Designing a Minibinder for an Alcaligenaceae CMD Domain Protein

The binder covers a largely helical surface of its target, an Avi_7170 family CMD domain protein from Alcaligenaceae, where nonpolar side chains lie among polar and charged ones.

Target sequence: MDSVNAPPGADLIDSVVGLTPGTALYATRHGREKVAKATQRSYELFFDAAAGQPAIEERLLVAYYACVLSQAPGLARHYRDALAQNNADAGLVGCVERNQPERMPSARLKALLAFTRKLIEKPVEGDQAAVHALQAAGVSTPDIVALAQLIAFLSYQIRLAAGLQAMKALESQP

Starting binder, 68 residues: MKKIFKYLKEKLSEEEYKEVKEEFKELSKKYKSRAGKMILSAFFIYPILIEIGGPADFKEELEELLED

Here is the predicted structure of the unmutated complex.
Amino acid sequence: MDSVNAPPGADLIDSVVGLTPGTALYATRHGREKVAKATQRSYELFFDAAAGQPAIEERLLVAYYACVLSQAPGLARHYRDALAQNNADAGLVGCVERNQPERMPSARLKALLAFTRKLIEKPVEGDQAAVHALQAAGVSTPDIVALAQLIAFLSYQIRLAAGLQAMKALESQP
Amino acid sequence: MKKIFKYLKEKLSEEEYKEVKEEFKELSKKYKSRAGKMILSAFFIYPILIEIGGPADFKEELEELLED
């Protein structure tokens, strides 16, 4: 069952951007089908609830915050809905939504969100301090690396969706 | 980072690999700490791996950047 063309609901980027089979932009994105499949597979792996650390609620909070910081409303809605489906604490979701990481109830969550903001907004400055803050909050080296990989994926995902949305807007201009 | 760059050399054209190595070298001038190099490697390498359909996880090599 090697489906070459996932239906629109099966690919997150297609769904968020609104790419439909048979359109030029859909064909452009899926002209690199290996890349499109790798992108969707990476999303699925990072958000597999059965997968290790960080916990799924924390991964979704990080994802939602990355989208809020980047002003990516389609992906933000997706991750907010996923948080709701995972019964995430509404107080935590609210803190992310309002960009108030300093109001998180634990040092761990504060450090996770501060690291997310640093990587999304200021990747060069304060690298050592940001990693040290995670370590001081008890985050292990493997989890720090996993978090960095997750945020790097999210940065890629956000930029891809934004680029495709911009191209789609240009196609609608006569 | 040897394993990741060996993989990239095998999968990219000679011209593509040269461009990747040159860009990584330039970016590394800005990321001076071990933590910074781990972050750069995650951010720079991961999109390239996606673009070539390669493995999504090079966790062990990034962990080595944070070790002594």

The binder's third helix lies across target residues including L119, A152 and F153, while its fourth meets target T141, P142, V145 and Q149. Every structure and outcome here is computed, and none is measured in an assay. All mutations are in the binder, and each candidate is built from and compared with the best design so far.

1. L66→F alters a helix 4 leucine that rests on target T141. The mutation is predicted to be affinity-neutral. The ring keeps T141 and reaches target V131, but the extra contact brings no clear benefit, and the starting design stays.

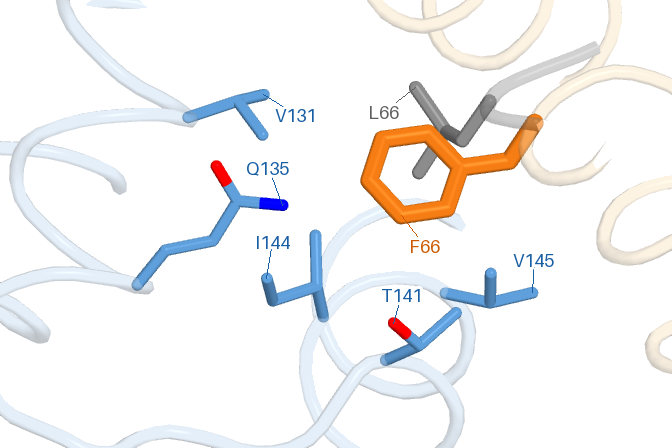
L66→F near target V131 and T141, with the old side chain gray, the new one orange and target residues blue. Dashes in these pictures mark polar contacts in a single prediction; the discussion ignores those that don't recur across predictions.

2. L62→V shortens a helix 4 side chain lying against target V145 and Q149. The result is expected to be a much looser binder, and L62 is kept. No reliable complex emerges. Valine has less reach and suits helices less well, and either could matter.

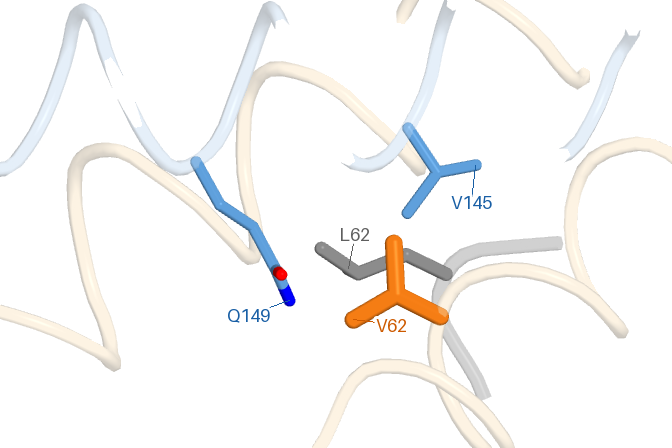
L62→V beside target V145 and Q149.

3. G53→Y places a ring in the loop after helix 3, where glycine only grazes target K34 and A38. Predicted binding is greatly reduced, so glycine stays. The candidate has no dependable placement on the target; perhaps tyrosine lacks room, or the turn needs glycine's flexible backbone.

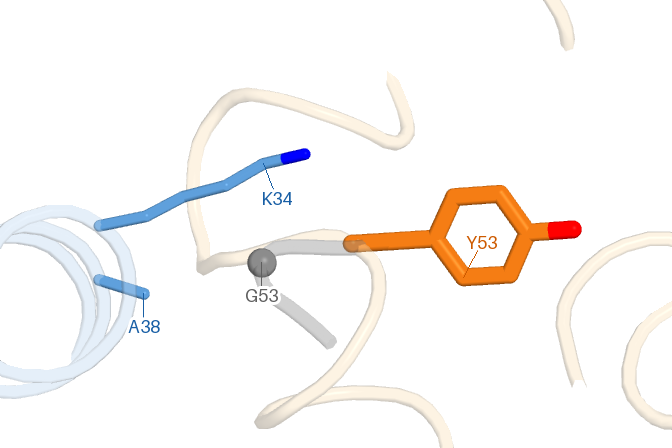
G53→Y laid onto the earlier design's pose, near target K34 and A38.

4. F43→L replaces a helix 3 ring nestled against target L119, I151 and A152. This should make binding weaker, and F43 remains. Leucine keeps L119 and A152 and gains target P123 but loses I151, suggesting that it fills this nonpolar site less completely.

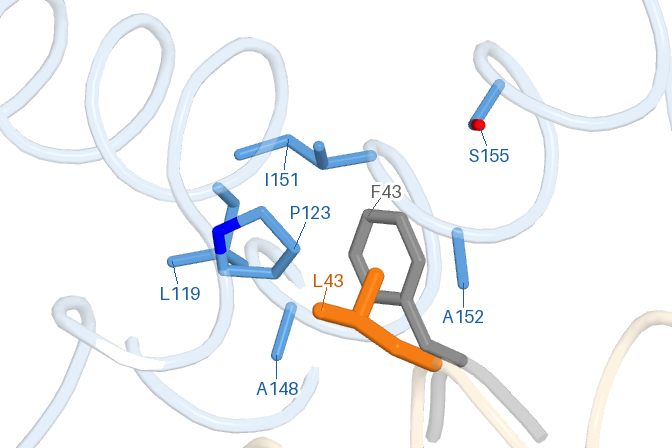
L43 in place of F43, among target L119, P123, I151 and A152.

5. L66→M puts an unbranched side chain in place of the leucine touching target T141. The computed verdict is favorable, and this becomes the best design so far. Methionine retains T141, while binder I50 gains target A38 and binder K59 forms a backbone hydrogen bond with target Q149. The I50 contact also appeared with phenylalanine, so the hydrogen bond is the likelier contributor, perhaps because flexible methionine lets the helix settle.

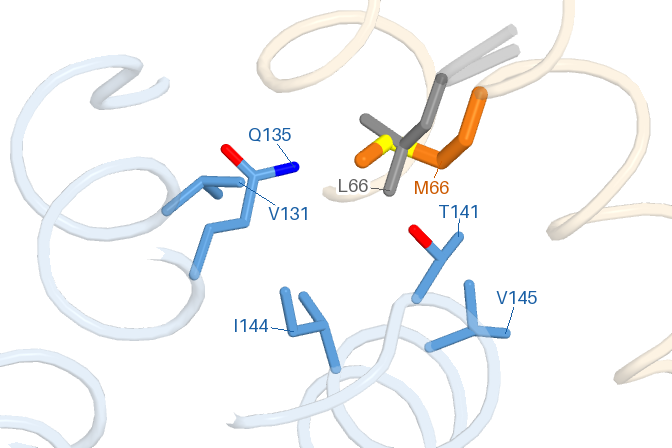
L66→M near target V131, T141 and V145.

6. E63→D removes one methylene from a helix 4 glutamate lying on target P142 and V145. The mutation is predicted to reduce affinity sharply and is dropped. No credible complex is obtained. Since the charge is unchanged, aspartate's shorter reach or poorer helix propensity may be responsible.

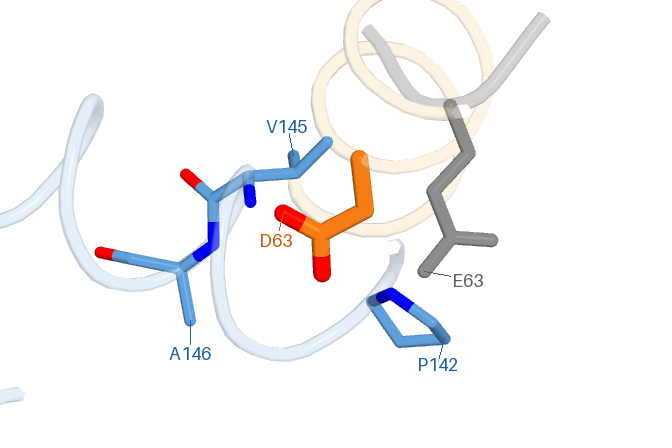
E63→D laid onto the earlier design's pose, beside target P142, V145 and A146.

7. G53→Y is tested with M66 present, where the glycine lightly brushes target K34, A38 and R41. The predicted result is a far looser binder, and G53 is retained. Again the binding mode is uncertain, which suggests that the difficulty lies in the loop itself.

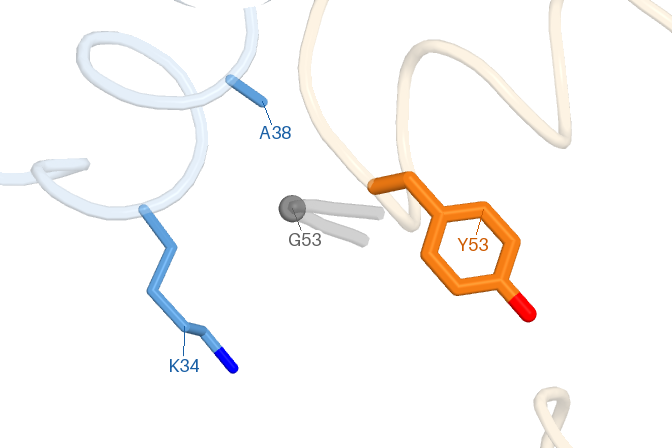
G53→Y laid onto the earlier design's pose, next to target K34 and A38.

8. L62→F enlarges the leucine that meets target V145 and Q149. Modelled binding is reduced, so leucine stays. The ring touches only Q149, and the two contacts gained with M66 disappear. With both valine and phenylalanine faring worse, this site appears to select for leucine's size and shape.

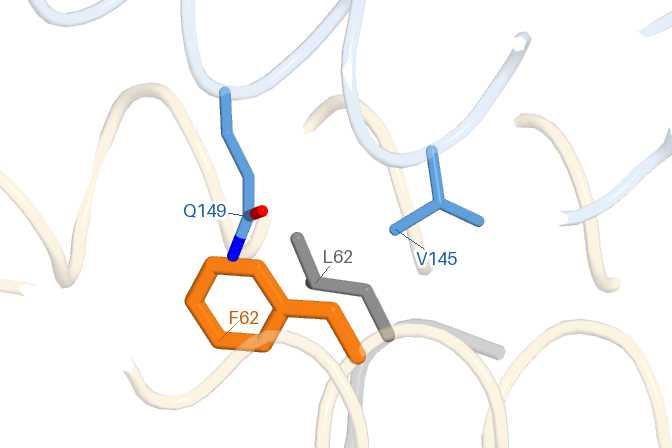
L62→F alongside target V145 and Q149.

9. A42→V and G54→L add bulk at a helix 3 alanine resting on target A148 and a loop glycine skimming target A38. Together they should make binding much weaker, and neither is kept. V42 adds target Q149, and L54 only grazes target S42. Binder I50 loses A38, while binder K59 loses target P142 and trades its Q149 hydrogen bond for simple packing. Crowding is plausible, but the blame cannot be divided.

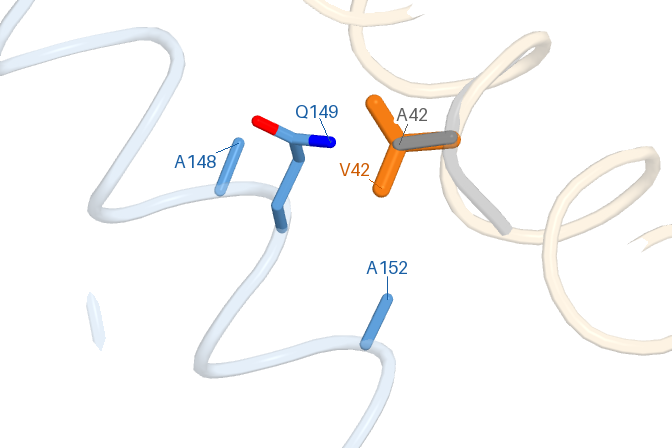
A42→V facing target A148, Q149 and A152.

10. E51→K reverses a helix 3 charge that forms a salt bridge with target R32. It comes with K59→R in helix 4, where lysine contacts target P142, V145 and A146 and has the backbone hydrogen bond to Q149. The prediction is favorable, and both mutations carry forward. K51 merely brushes target R32 and V35, while R59 keeps all of lysine's contacts except P142. These losses do not explain the gain, and neither mutation can be credited alone.

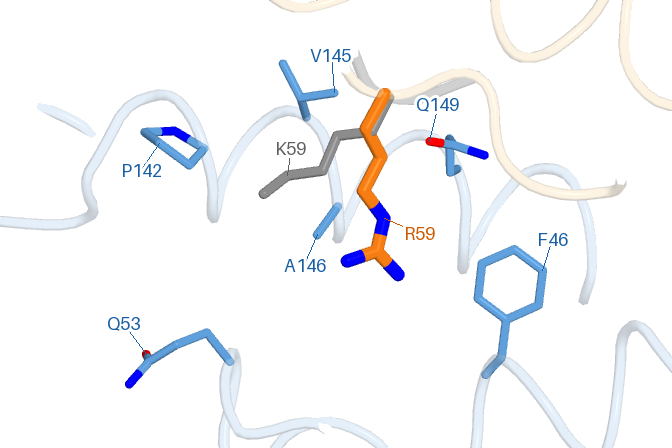
K59→R near target P142, V145, A146 and Q149.

11. Y46→L replaces a helix 3 tyrosine that hydrogen-bonds to target S42 and packs against target F46, F153 and Y156. The mutation is predicted to enhance affinity and joins the best design so far. Leucine keeps target F46 and F153 and adds A152, giving up S42 and Y156. Binder I50 gains target T39 and F153, and binder D57 gains target L45, though binder A56 leaves target S42. A smaller nonpolar side chain probably lets its neighbors approach more closely.

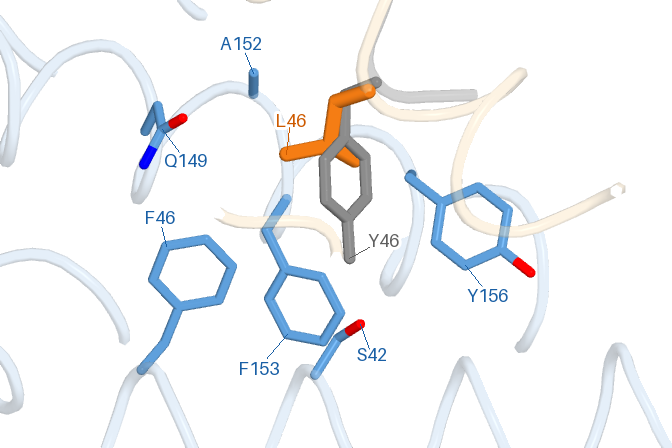
Y46→L among target S42, F46, A152, F153 and Y156.

12. R59→M removes the charge from an arginine that lies on target V145 and A146 and has a backbone hydrogen bond with Q149. The candidate is expected to bind far more loosely, so arginine remains. No trustworthy complex results. Methionine could in principle make similar contacts, so they offer little explanation; the positive charge shared by lysine and arginine may matter.

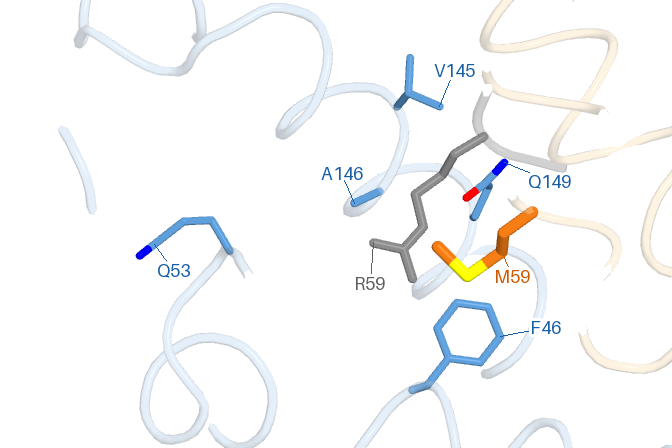
R59→M near target V145, A146 and Q149.

13. F43→G strips away the side chain seated against target L119, I151 and A152. Computed binding is greatly reduced, and F43 stays. Glycine scarcely reaches A152, and the binder shifts: its S33 loses target Q128, and its I50 loses target A38 and T39. The ring probably anchors the binder, and glycine may also loosen the helix.

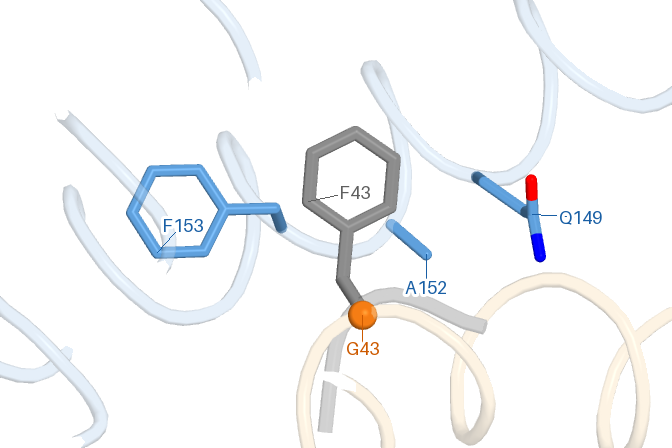
F43→G near target Q149, A152 and F153, with the old binder laid onto the new pose.

14. A42→V is tested alone, at an alanine now in only light contact with target A148, Q149 and A152. It should make binding weaker and is not adopted. Valine presses against all three, and binder F43 gains target P123. More contact need not mean a better fit: a branched side chain may crowd this narrow gap or strain the helix.

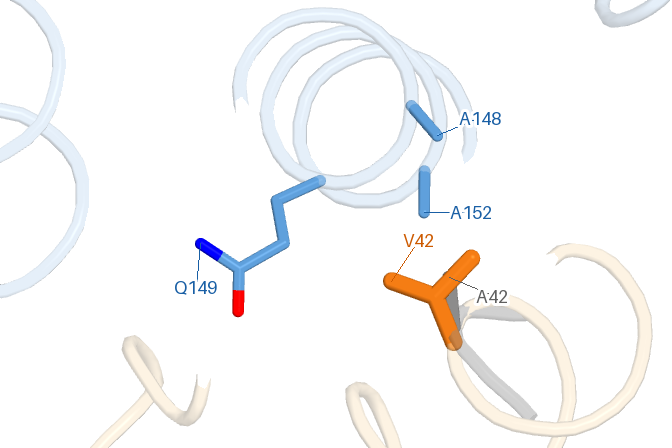
A42→V against target A148, Q149 and A152.

15. F43→D puts a negative charge in place of the ring contacting target L119, I151 and A152. The computed verdict is unfavorable, and phenylalanine is kept. Aspartate abandons those partners for a salt bridge with target K122. Among other changes, binder Y31 loses target V124, and binder D57 loses target L45 and Q149. The salt bridge may explain why aspartate costs less than glycine, but it apparently cannot replace the nonpolar packing.

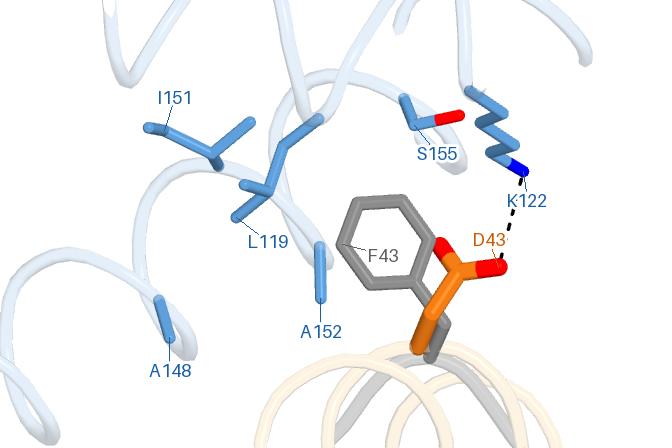
F43→D near target L119, K122, I151 and A152.

16. A56→Q lengthens a loop alanine that rests on target F46. The mutation is predicted to reduce affinity, so alanine remains. Glutamine exchanges that contact for a hydrogen bond to target S42. Binder D57 loses target L45, and both D57 and binder F58 lose hydrogen bonds to target Q149. The new bond seems to come at the expense of the loop's fit.

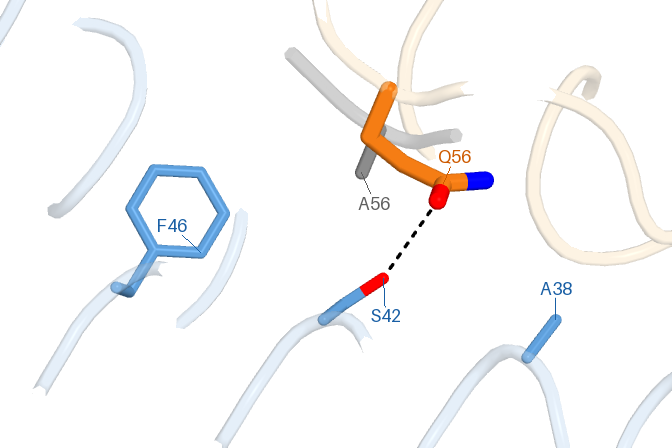
A56→Q beside target A38, S42 and F46.

17. F43→V and L62→V shrink two side chains, the first touching target L119, I151 and A152, the second target V145 and Q149. The predicted result is a much looser binder, and both are discarded. No reliable complex is found. L62→V alone had the same effect in an earlier design, so the part played by V43 is unknown.

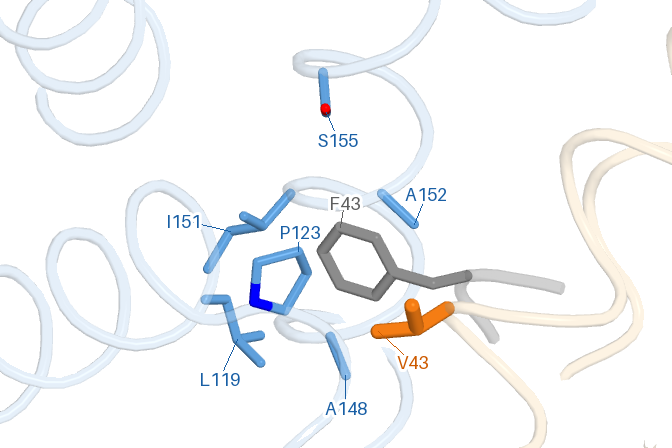
F43→V near target L119, I151 and A152.

The best design overall is candidate 11, carrying Y46→L, E51→K, K59→R and L66→M. It has a confidently modelled interface and is predicted to bind far better than the starting design.

Final sequence: MKKIFKYLKEKLSEEEYKEVKEEFKELSKKYKSRAGKMILSAFFILPILIKIGGPADFREELEELMED

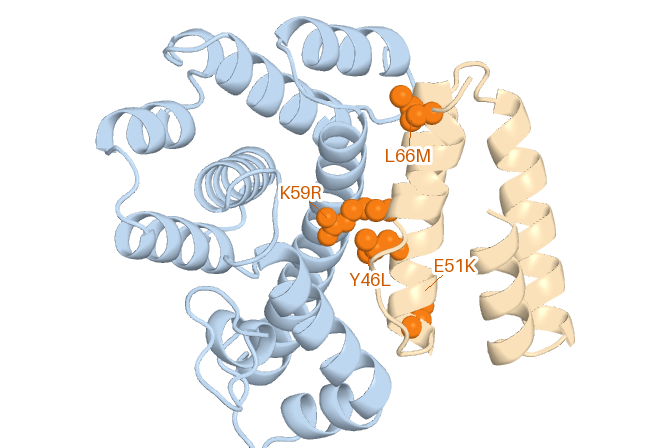
The final complex, with the target pale blue, the binder pale orange and side chains that differ from the start as orange spheres.

Against this target, the predictions favor a closely fitted nonpolar face on helix 3. Binder position 43 does best with phenylalanine against target L119, I151 and A152. Position 46 prefers leucine to tyrosine beside target F46 and F153, with binder I50 packing nearby. Binder A35, M38 and I39 extend this face, though they were not varied.

On helix 4, the predictions favor leucine at 62 and glutamate at 63, both against target V145, and methionine at 66 against target T141. Position 59 appears to need a long, positive side chain; arginine was favored together with lysine at 51. The preceding loop does best when binder D57 and F58 keep their hydrogen bonds to target Q149.

The predictions argue against added bulk at binder positions 42, 53 and 56, and possibly 54. They also disfavor shrinking 43, 62 or 63, placing a ring at 62, and trading the nonpolar contacts at 43 or 56 for a single salt bridge or hydrogen bond.